# Nanobody design against a Corynebacterium DUF3710 protein

A tryptophan near the target's N terminus lies nestled between the framework and the loops of a nanobody. The target is a DUF3710 domain-containing protein from Corynebacterium, and the sequence shown may be just one domain of it. All structures and binding effects here are a model's predictions, plausible guesses that have not been measured.

Target: MWPFGKKSDEDKQDIQPEDTTAAEVTTEADAEEDAVPADAREAMMGPFDSHDVDVDELNFSDFASGFVDLGSMHIPLPHEAQVQVEMGETGPKLVHFVTEAGRITPVAFAAPTSGGLWDEVKNEIITGFQQDQLEVSVERGPWGDEIVGVAPNAVMRVIAAEGPRWMMRLVVAGPAETAAQLHKTAHGILARTVVTRSDSPIPAGQSLPVVLPAPMVESLKEAIQAREAELAQQNNPEAGNSAE

Starting nanobody: DVQLVESGGGLVQPGGSLRLSCAASGRTFNIIAMGWFRQAPGKEREFVVAIPRSSSPDDAVSLEGRFTISRDNAKNTVYLQINSLRPEDTAVYYCASATLSVNFDTRILTISLYWGQGTLVTVSS

This is the structural model for those sequences.
């Protein structure tokens, strides 16, 4: 899967409805999957649990240029998006999807099997937004309540979806004039994300581990080596090559 | 930062084969993957195949058997071998690279996509 895989399915792709129905999205008897005329392909609702889908069989090429595999999250990279990773001292801390409309920050959390984590967390988010002097409102989305905070030059939105022992959260932030497009993109990402929750004992409310894909790790090592060689050359230009 | 130049497109009969090339230049140290996309008339651009930089170099394999990506590291070039061509394969084929940029002051890694100009493949009987 691009950029970190080699998969191709040229015989069957171009059509999302079959992939959507292959995920076996459950609907109520009075539900009308065809009652959503805006985009029938969005009727297939992730985020998915990795036990329920095969990531190699998913084709979201109408929405995404590829996927970013972070271990606990397999996230579509929307067309025209850029990925930014904030590195902490022990590894990746946060991953941002940056678009011209704004930024989307996905995090997966350990959650109790009984559910209810979003209800607890959303109240904390509302309080935090109010303390930051944002105008707070709550909107109903496809996965439940979405928390909206409005500042003079920005709109923030928090979207969450719960699955087996996990909760997927998106923080959406951007200018007011592009907020609607960013919101649509965030829904597209969430609907196509796969979450992997291992059996590791992680307390509810803590983020699931994130790991960099191997190609990124190898390129990062080379960038560090090149930087070290440049710094050594600046300190001793007569040496020519100070690194081994 | 990275420039990509595709070549090898053209007119071919059904059942034929083509080999597309994509030469990368510029800051090629930063490349973490290269791949091929295609866009048929009136369709969205779609993913075909890719090869990660540090994965095994013997992994130049298409999951469908008709499309195979391979790499020549000495030339900074990737190839797309397309066999058993069908009229449905008619498209502009784009080479893409994913690159990693590191800001050591902020500890932010940035992954960006770069695209070539495309090369047209026409399959007609």
């Amino acid at each position: 899967m691009w950029p970190f895989g080699k998969k191709s399915d040229e015989d069957k792709q171009d059509i999302q409805p079959e992939d959507t129905t292959a995920a076996e999205v459950t609907t109520e008897a009075d539900a009308e999957e065809d009652a959503v005329p805006a985009d029938a392909r969005e009727a297939m609702m992730g985020p998915f649990d990795s036990h329920d889908v095969d990531v190699d069989e998913l084709n979201f090429s109408d929405f995404a240029s590829g996927f970013v595999d972070l271990g606990s999250m397999h996230i579509p990279l929307p067309h025209e998006a850029q990925v930014q990773v904030e590195m902490g001292e022990t590894g990746p801390k946060l991953v941002h999807f940056v678009t011209e409309a704004g930024r989307i920050t996905p995090v997966a959390f350990a959650a109790p099997t009984s559910g209810g984590l979003w209800d607890e967390v959303k109240n904390e988010i509302i309080t935090g937004f109010q303390q930051d002097q944002l105008e707070v409102s709550v909107e109903r989305g496809p996965w439940g309540d979405e928390i909206v905070g409005v500042a003079p030059n920005a709109v923030m939105r928090v979207i969450a979806a719960e699955g087996p022992r996990w909760m997927m959260r998106l923080v959406v932030a951007g200018p007011a004039e592009t907020a609607a497009q960013l919101h649509k993109t965030a829904h597209g990402i969430l609907a196509r994300t796969v979450v992997t929750r291992s059996d590791s004992p992680i307390p509810a409310g803590q983020s699931l581990p994130v790991v960099l894909p191997a190609p990124m790790v190898e390129s990062l090592k080379e960038a560090i080596q090149a930087r070290e060689a440049e710094l050594a050359q600046q300190n001793n230009p007569e040496a020519g090559n100070s690194a081994e | 930062d990275v420039q990509l130049v595709e070549s090898g497109g053209g007119l071919v009969q059904p059942g034929g084969s083509l080999r597309l090339s994509c030469a990368a230049s510029g800051r090629t140290f930063n490349i973490i993957a290269m791949g091929w996309f295609r866009q048929a008339p009136g369709k969205e651009r779609e993913f075909v195949v890719a090869i990660p930089r540090s994965s095994s170099p013997d992994d130049a394999v298409s999951l469908e058997g008709r499309f195979t990506i391979s790499r020549d590291n000495a030339k900074n070039t990737v190839y797309l071998q397309i066999n058993s061509l069908r009229p449905e394969d008619t498209a502009v084929y784009y080479c893409a690279s994913a690159t990693l940029s590191v800001n050591f002051d902020t500890r932010i890694l940035t992954i960006s996509l770069y695209w070539g100009q495309g090369t047209l493949v026409t399959v007609s009987s």

Numbering runs sequentially along each chain, without an antibody numbering scheme. That tryptophan is the target's W2, and the binder surrounds it with A33, F37, F47, A50, A96, A98 and L113. The binder's CDR3 also runs along a target strand, where R107, L109 and I111 make backbone hydrogen bonds to M87, V85 and V83, respectively. A target helix spanning P215 to R227 meets binder residues I32, R53, L100, V102 and F104.

Each round makes replacements in the parent, the best design so far, and is judged against it.

1. What happens with L100M and I111L, both in CDR3? The variant ranks better and becomes the parent. M100 keeps the leucine's contacts with S219 and L220 on the target helix and also reaches M216, plausibly because methionine is longer and more flexible. L111 retains the backbone bond and packing with target V83 but trades M216 for F4. Elsewhere, binder I32 loses target P215, and binder A33 loses target P3. The new hydrophobic packing may outweigh these losses, though neither replacement can be credited alone.

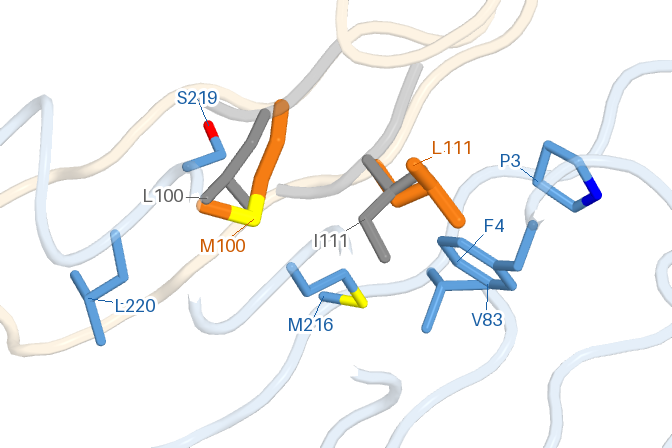
L100M and I111L near target F4, V83, M216, S219 and L220, with old side chains in gray, new ones in orange and target residues in blue. In every panel, a dashed line is a polar contact in that particular model; only those that persist from model to model count as bonds in the text.

2. How do A33T in CDR1 and L111V and S112T in CDR3 compare? Together they are expected to enhance affinity, and all are carried forward. T33 touches target P3 as well as W2. V111 keeps the backbone bond to target V83 and the contact with F4, while its side-chain packing moves from V83 to M216. T112 preserves the serine's hydrogen bond to target Q82 and now also packs against it. Binder L113 gains target P3, as A98 eases away from W2. Valine and threonine favor extended backbones, which may suit this stretch of CDR3, but the individual contributions are unresolved.

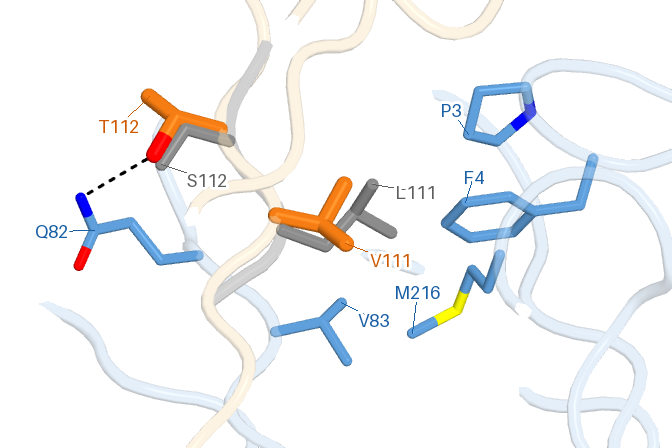
L111V and S112T beside target P3, F4, Q82, V83 and M216.

3. What does T33V do in CDR1? It ranks about level with the parent, which stays. Valine has threonine's shape, with a methyl in place of the hydroxyl. It remains against target W2 and exchanges P3 for P215, while binder I32 picks up target S219. A small branched side chain seems to serve here with or without the polar group.

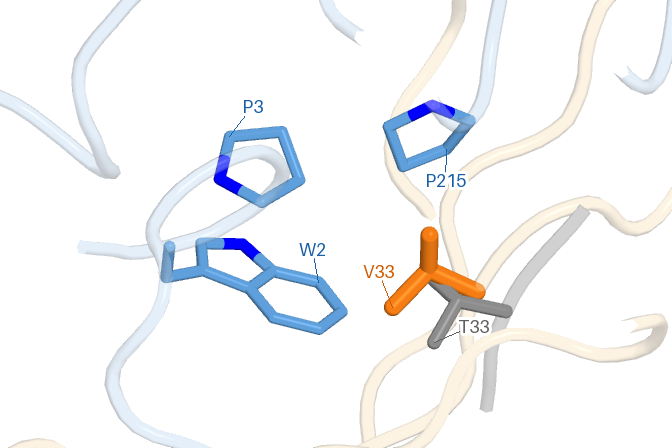
T33V with target W2, P3 and P215.

4. How does R53K in CDR2 fare? Predicted affinity is essentially unchanged, and R53 is retained. The arginine forms a salt bridge with E222 on the target helix, whereas the lysine has no lasting contact with the target. The bridge therefore seems to add little, as is common when water competes for both partners. Since both residues are positive, the value of the charge itself remains untested.

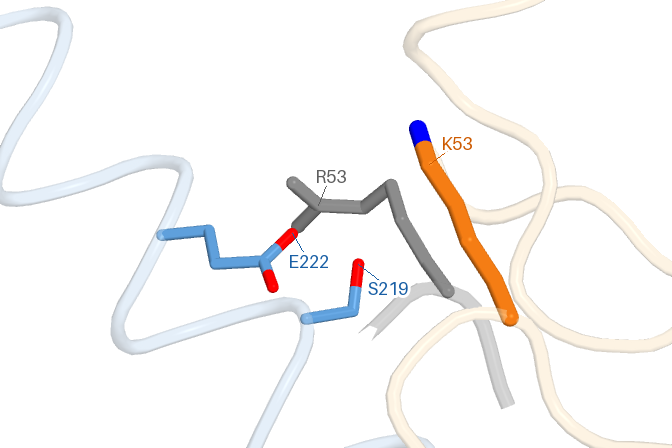
R53K near target S219 and E222.

5. What follows from I32V in CDR1 with A98L and F104Y in CDR3? The variant scores far below the parent and is dropped. The binder shifts on the target. V32 loses the isoleucine's contact with target F4 and only grazes S219. L98 presses on target W2, P3 and F4, where alanine had just brushed W2 and P3. Y104 skims target I224 and R227, in place of the phenylalanine's packing on A223, I224 and R227. The contacts of binder T33 with P3, R53 with E222 and V102 with A223 also disappear. Leucine may crowd the target's N-terminal segment, but this round cannot single it out.

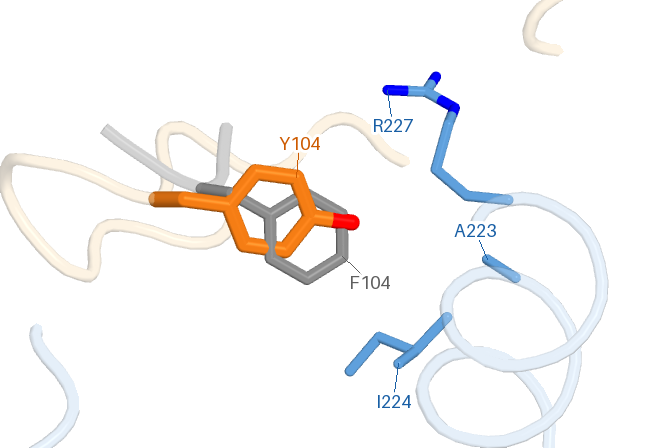
F104Y beside target A223, I224 and R227.

6. What is the effect of F104R and L109Y in CDR3? The pair is expected to reduce affinity sharply, so the parent stands. The binder adopts a different pose, in which R104 leaves target A223, I224 and R227 and just brushes L231. L109 had bridged the target's strand and helix, touching V85, M87, M216 and L220. Y109 instead lies against I224, R227 and E228, hydrogen-bonds to E228, and moves its backbone bond from V85 to M87. Tyrosine may be too bulky for the leucine's place, and arginine may be unwelcome beside the target's positive R227. Either could disturb the fit.

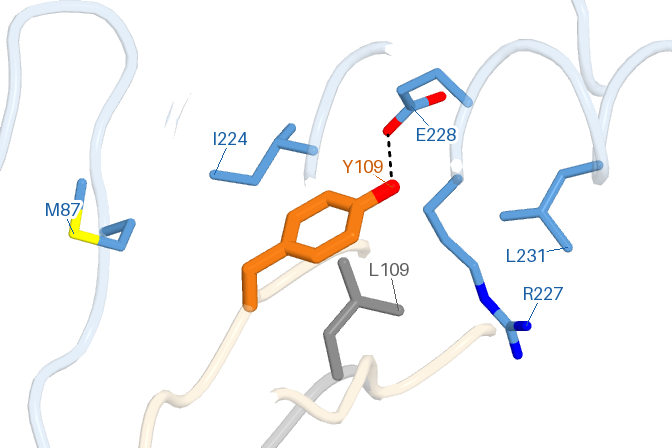
L109Y with target M87, I224, R227, E228 and L231, the two binders superimposed.

7. Where do I32L in CDR1, I51L in CDR2 and S97N in CDR3 leave the design? It ranks worse, and none is kept. The pose shifts, with L32 adding target P215 and M216 to its F4 contact and binder L109 gaining target L212. Position 51 has no stable target contact before or after, and position 97 only grazes W2 in both designs. These contacts do not explain the decline, which shows that touching more of the target need not improve a design.

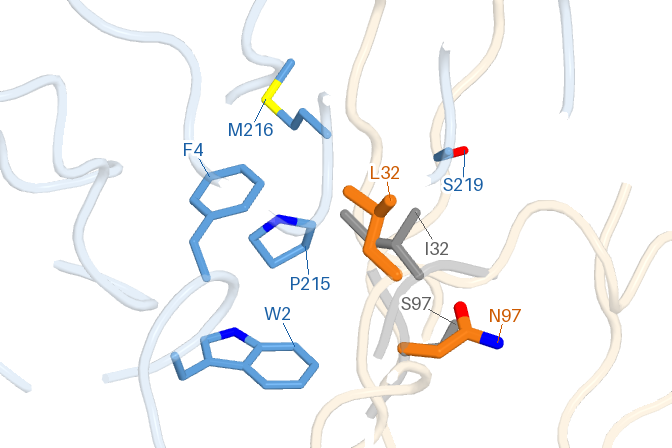
I32L and S97N near target W2, F4, P215, M216 and S219.

8. What comes of F29L in CDR1 and V102R in CDR3? The variant falls far below the parent and is discarded. Neither residue at position 29 holds a contact with the target. V102 had rested on L220 and A223 of the target helix, but the binder now sits differently, with R102 only glancing off target E57. A long, charged side chain is a plausible misfit for that nonpolar patch. F29L could also matter by altering how CDR1 folds.

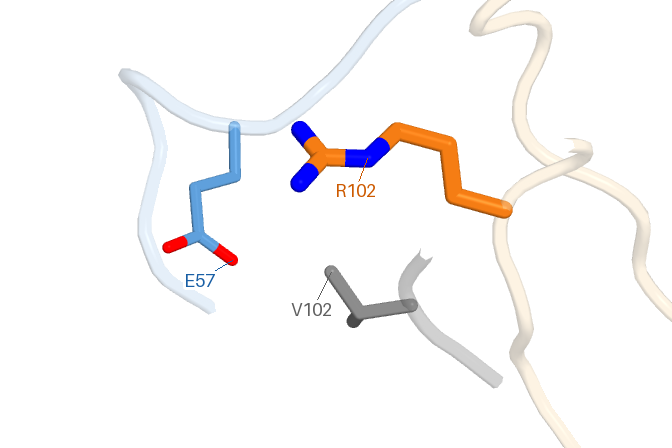
V102R and target E57, the two binders superimposed.

9. How does the design respond to S55A in CDR2 with F104Y and I108K in CDR3? It ranks far worse, and the parent remains. The model cannot place this variant reliably, so its contacts are unknown. In the parent, S55 hydrogen-bonds to target K7, F104 lies on the target helix, and I108 packs against target Q84. Alanine cannot make the serine's side-chain bond, and lysine puts a flexible, charged group where a strand-favoring residue stood. Which change matters most is uncertain.

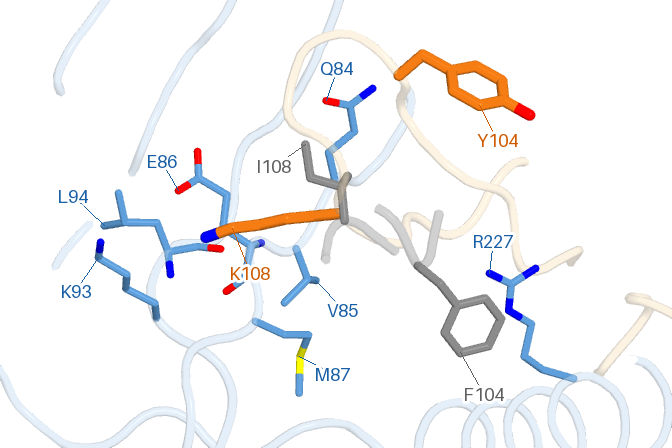
F104Y and I108K superimposed on the parent's pose, with target Q84, V85, E86, M87 and R227.

10. What do I51G in CDR2 and M100T in CDR3 bring? They are predicted to reduce affinity and are not kept. T100 packs against and hydrogen-bonds to target S219, but lacks the methionine's contacts with M216 and L220. Binder L109 also loses its packing on target V85, M87 and L220. The new hydrogen bond is probably poor compensation for a loosened hydrophobic cluster. Position 51 still makes no steady contact, although glycine there might destabilize the binder itself.

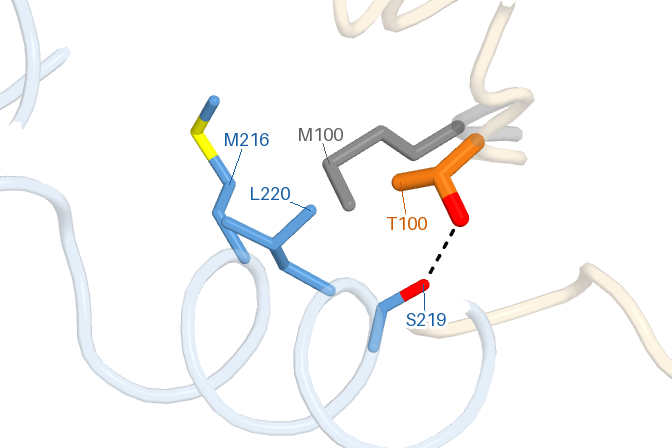
M100T beside target M216, S219 and L220.

11. What difference does A98S make in CDR3? The ranking hardly moves, and the parent keeps A98. Alanine lightly touches target W2 and P3, while serine hydrogen-bonds to the P3 backbone. Binder T33 loses its P3 contact, however, and L109 loses target M216. The gain and losses may cancel, and either small residue appears to fit.

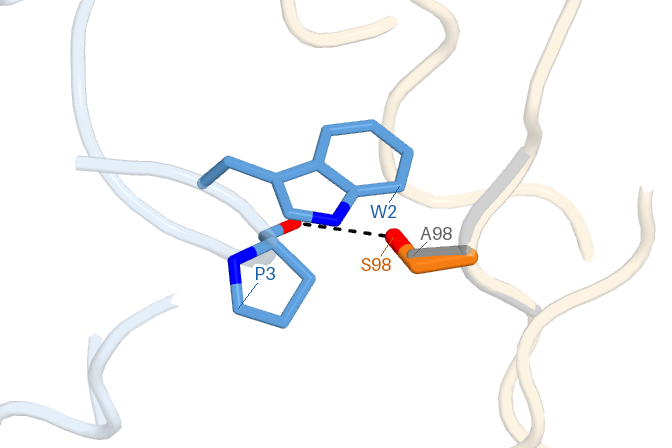
A98S next to target W2 and P3.

12. What is the result of T112I in CDR3? It scores about the same as the parent and is not adopted. Isoleucine still packs on target Q82 but has no hydroxyl to hydrogen-bond with it. Elsewhere, binder S54 gains a hydrogen bond to target E218. The bond to Q82 thus looks dispensable, though the new one may mask a cost.

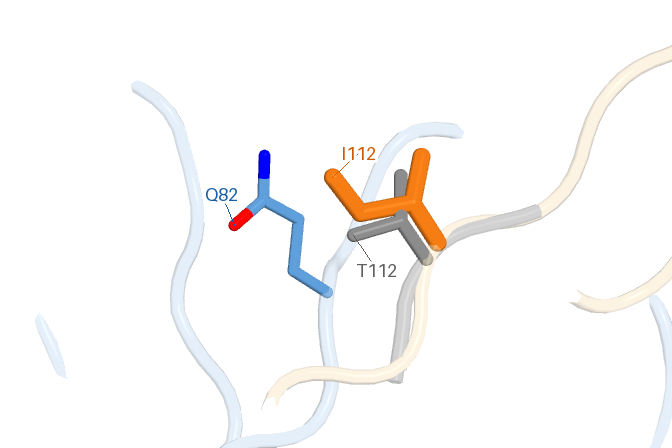
T112I against target Q82.

13. How does I51W in CDR2 turn out? Expected affinity stays about where it was, as does the parent. Neither isoleucine nor the much larger tryptophan makes a persistent contact with the target. This position seems to offer little to the interface directly, so added bulk earns nothing.

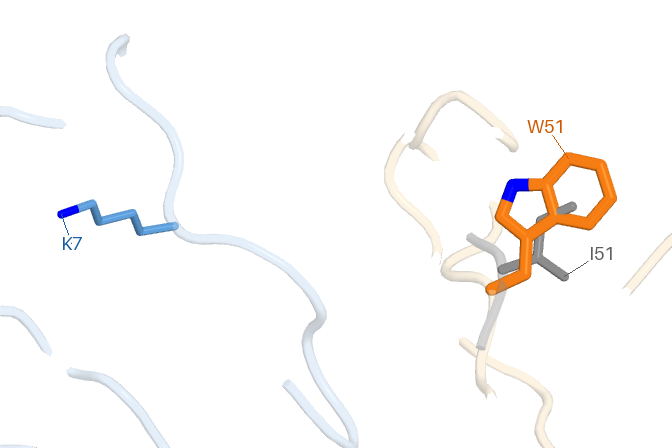
I51W with target K7.

14. What happens with T110I in CDR3? The two designs rank about equally, and T110 stays. Isoleucine keeps the contact with target Q84 and extends to Q82. Its binder neighbors give way, with I108 losing Q84 and T112 losing its packing on Q82. The larger side chain appears to redistribute packing along the strand without improving it.

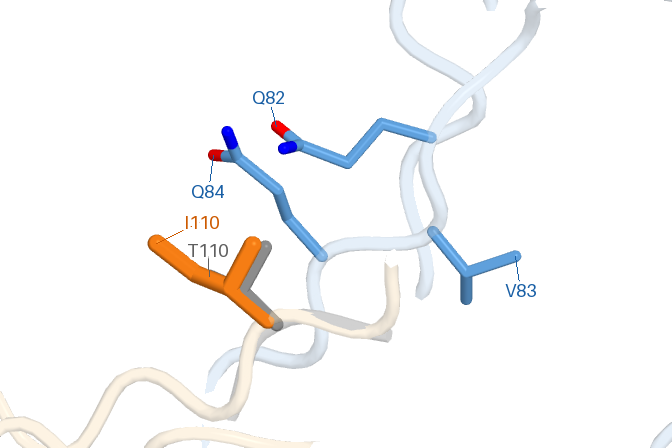
T110I alongside target Q82, V83 and Q84.

15. What does F104Y in CDR3 do on its own? It scores level with the parent, which is retained. Y104 stays against target R227 and hydrogen-bonds to the A223 backbone, but gives up the phenylalanine's packing on A223 and I224. Binder V102 also loses A223. Either aromatic ring seems acceptable. The large declines in rounds 5 and 9 therefore probably involve the other replacements, alone or in combination with this one.

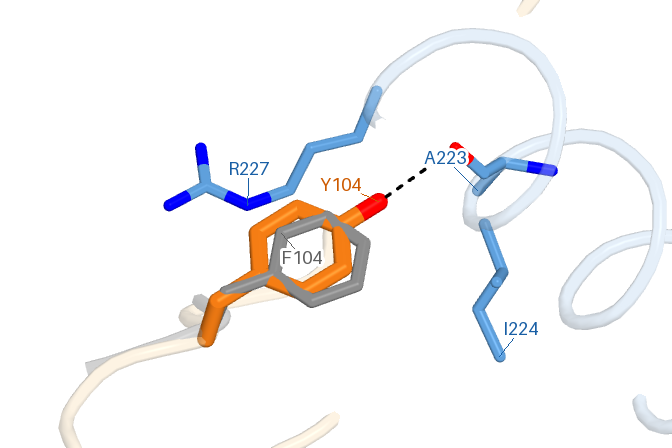
F104Y with target A223, I224 and R227.

16. How does P52Y in CDR2 compare? No real change in affinity is predicted, so the parent stands. Proline touches target K7. Tyrosine instead packs on target F4, G5 and P215 and hydrogen-bonds to the backbone of M1 and G5. These contacts bring no net benefit, perhaps because holding a flexible chain end around a large ring has a cost.

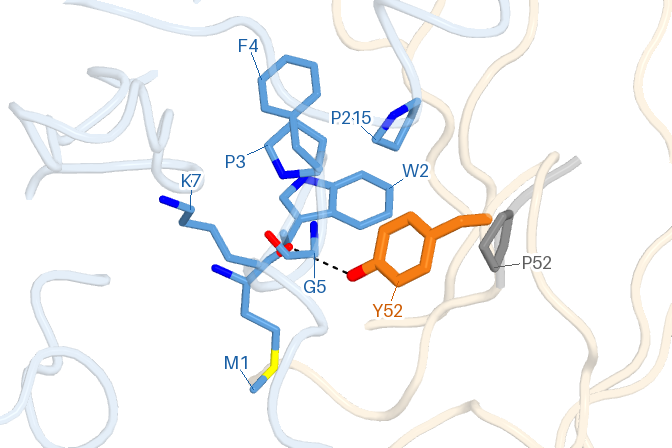
P52Y among target M1, F4, G5, K7 and P215.

17. What does P52I do in CDR2? It ranks better and becomes the parent. Isoleucine exchanges the proline's contact with target K7 for one with P215 on the helix. As the only replacement, it accounts for the gain. Tyrosine also reaches P215, so that contact alone is not the explanation. A compact, nonpolar side chain may simply fit there at less cost.

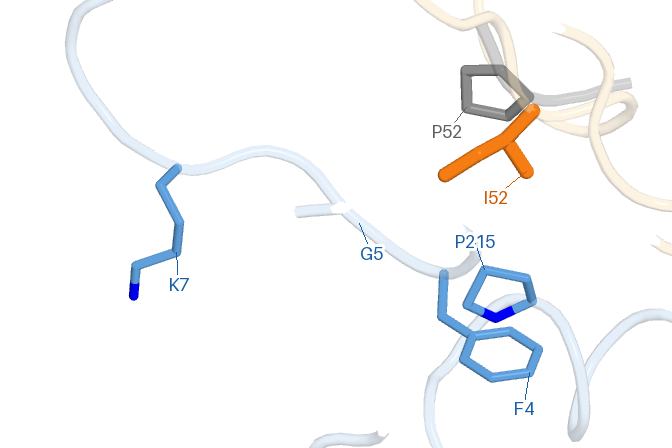
P52I near target F4, G5, K7 and P215.

The design from round 17 is the best overall and ranks far better than the start, with a confidently predicted interface. It carries A33T, P52I, L100M, I111V and S112T, and its T33 also hydrogen-bonds to the backbone of target P3.

Final nanobody: DVQLVESGGGLVQPGGSLRLSCAASGRTFNIITMGWFRQAPGKEREFVVAIIRSSSPDDAVSLEGRFTISRDNAKNTVYLQINSLRPEDTAVYYCASATMSVNFDTRILTVTLYWGQGTLVTVSS

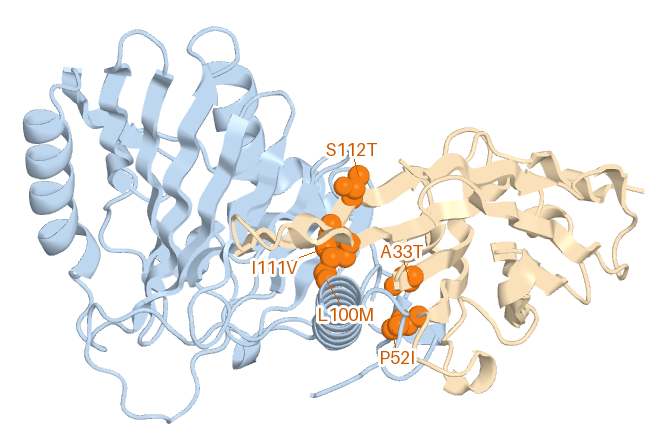
The whole final complex, with the target in pale blue, the binder in pale orange and side chains that differ from the start as orange spheres.

The predictions favor a binder that holds three parts of this target together. Around the target's W2, P3 and F4, they favor aromatic F37 and F47, aliphatic I32 and L113, small residues at 50, 96 and 98, and threonine or valine at 33. Along the target strand, they favor backbone pairing through binder positions 107, 109 and 111, with leucine at 109 and valine at 111 also reaching the helix. Positions 110 and 112 accept threonine or isoleucine. On the target helix, the preferred binder residues are isoleucine at 52 against P215, methionine at 100 across M216, S219 and L220, valine at 102, and an aromatic ring at 104 against R227.

The predictions give little reward for extra hydrogen bonds, the salt bridge to target E222, or bulk at binder positions 51 and 52. They suggest avoiding positive charge at 102, 104 and 108, larger side chains at 98 and 109, and a short polar residue at 100. Each of those cautions comes from a round with several replacements, so each remains tentative.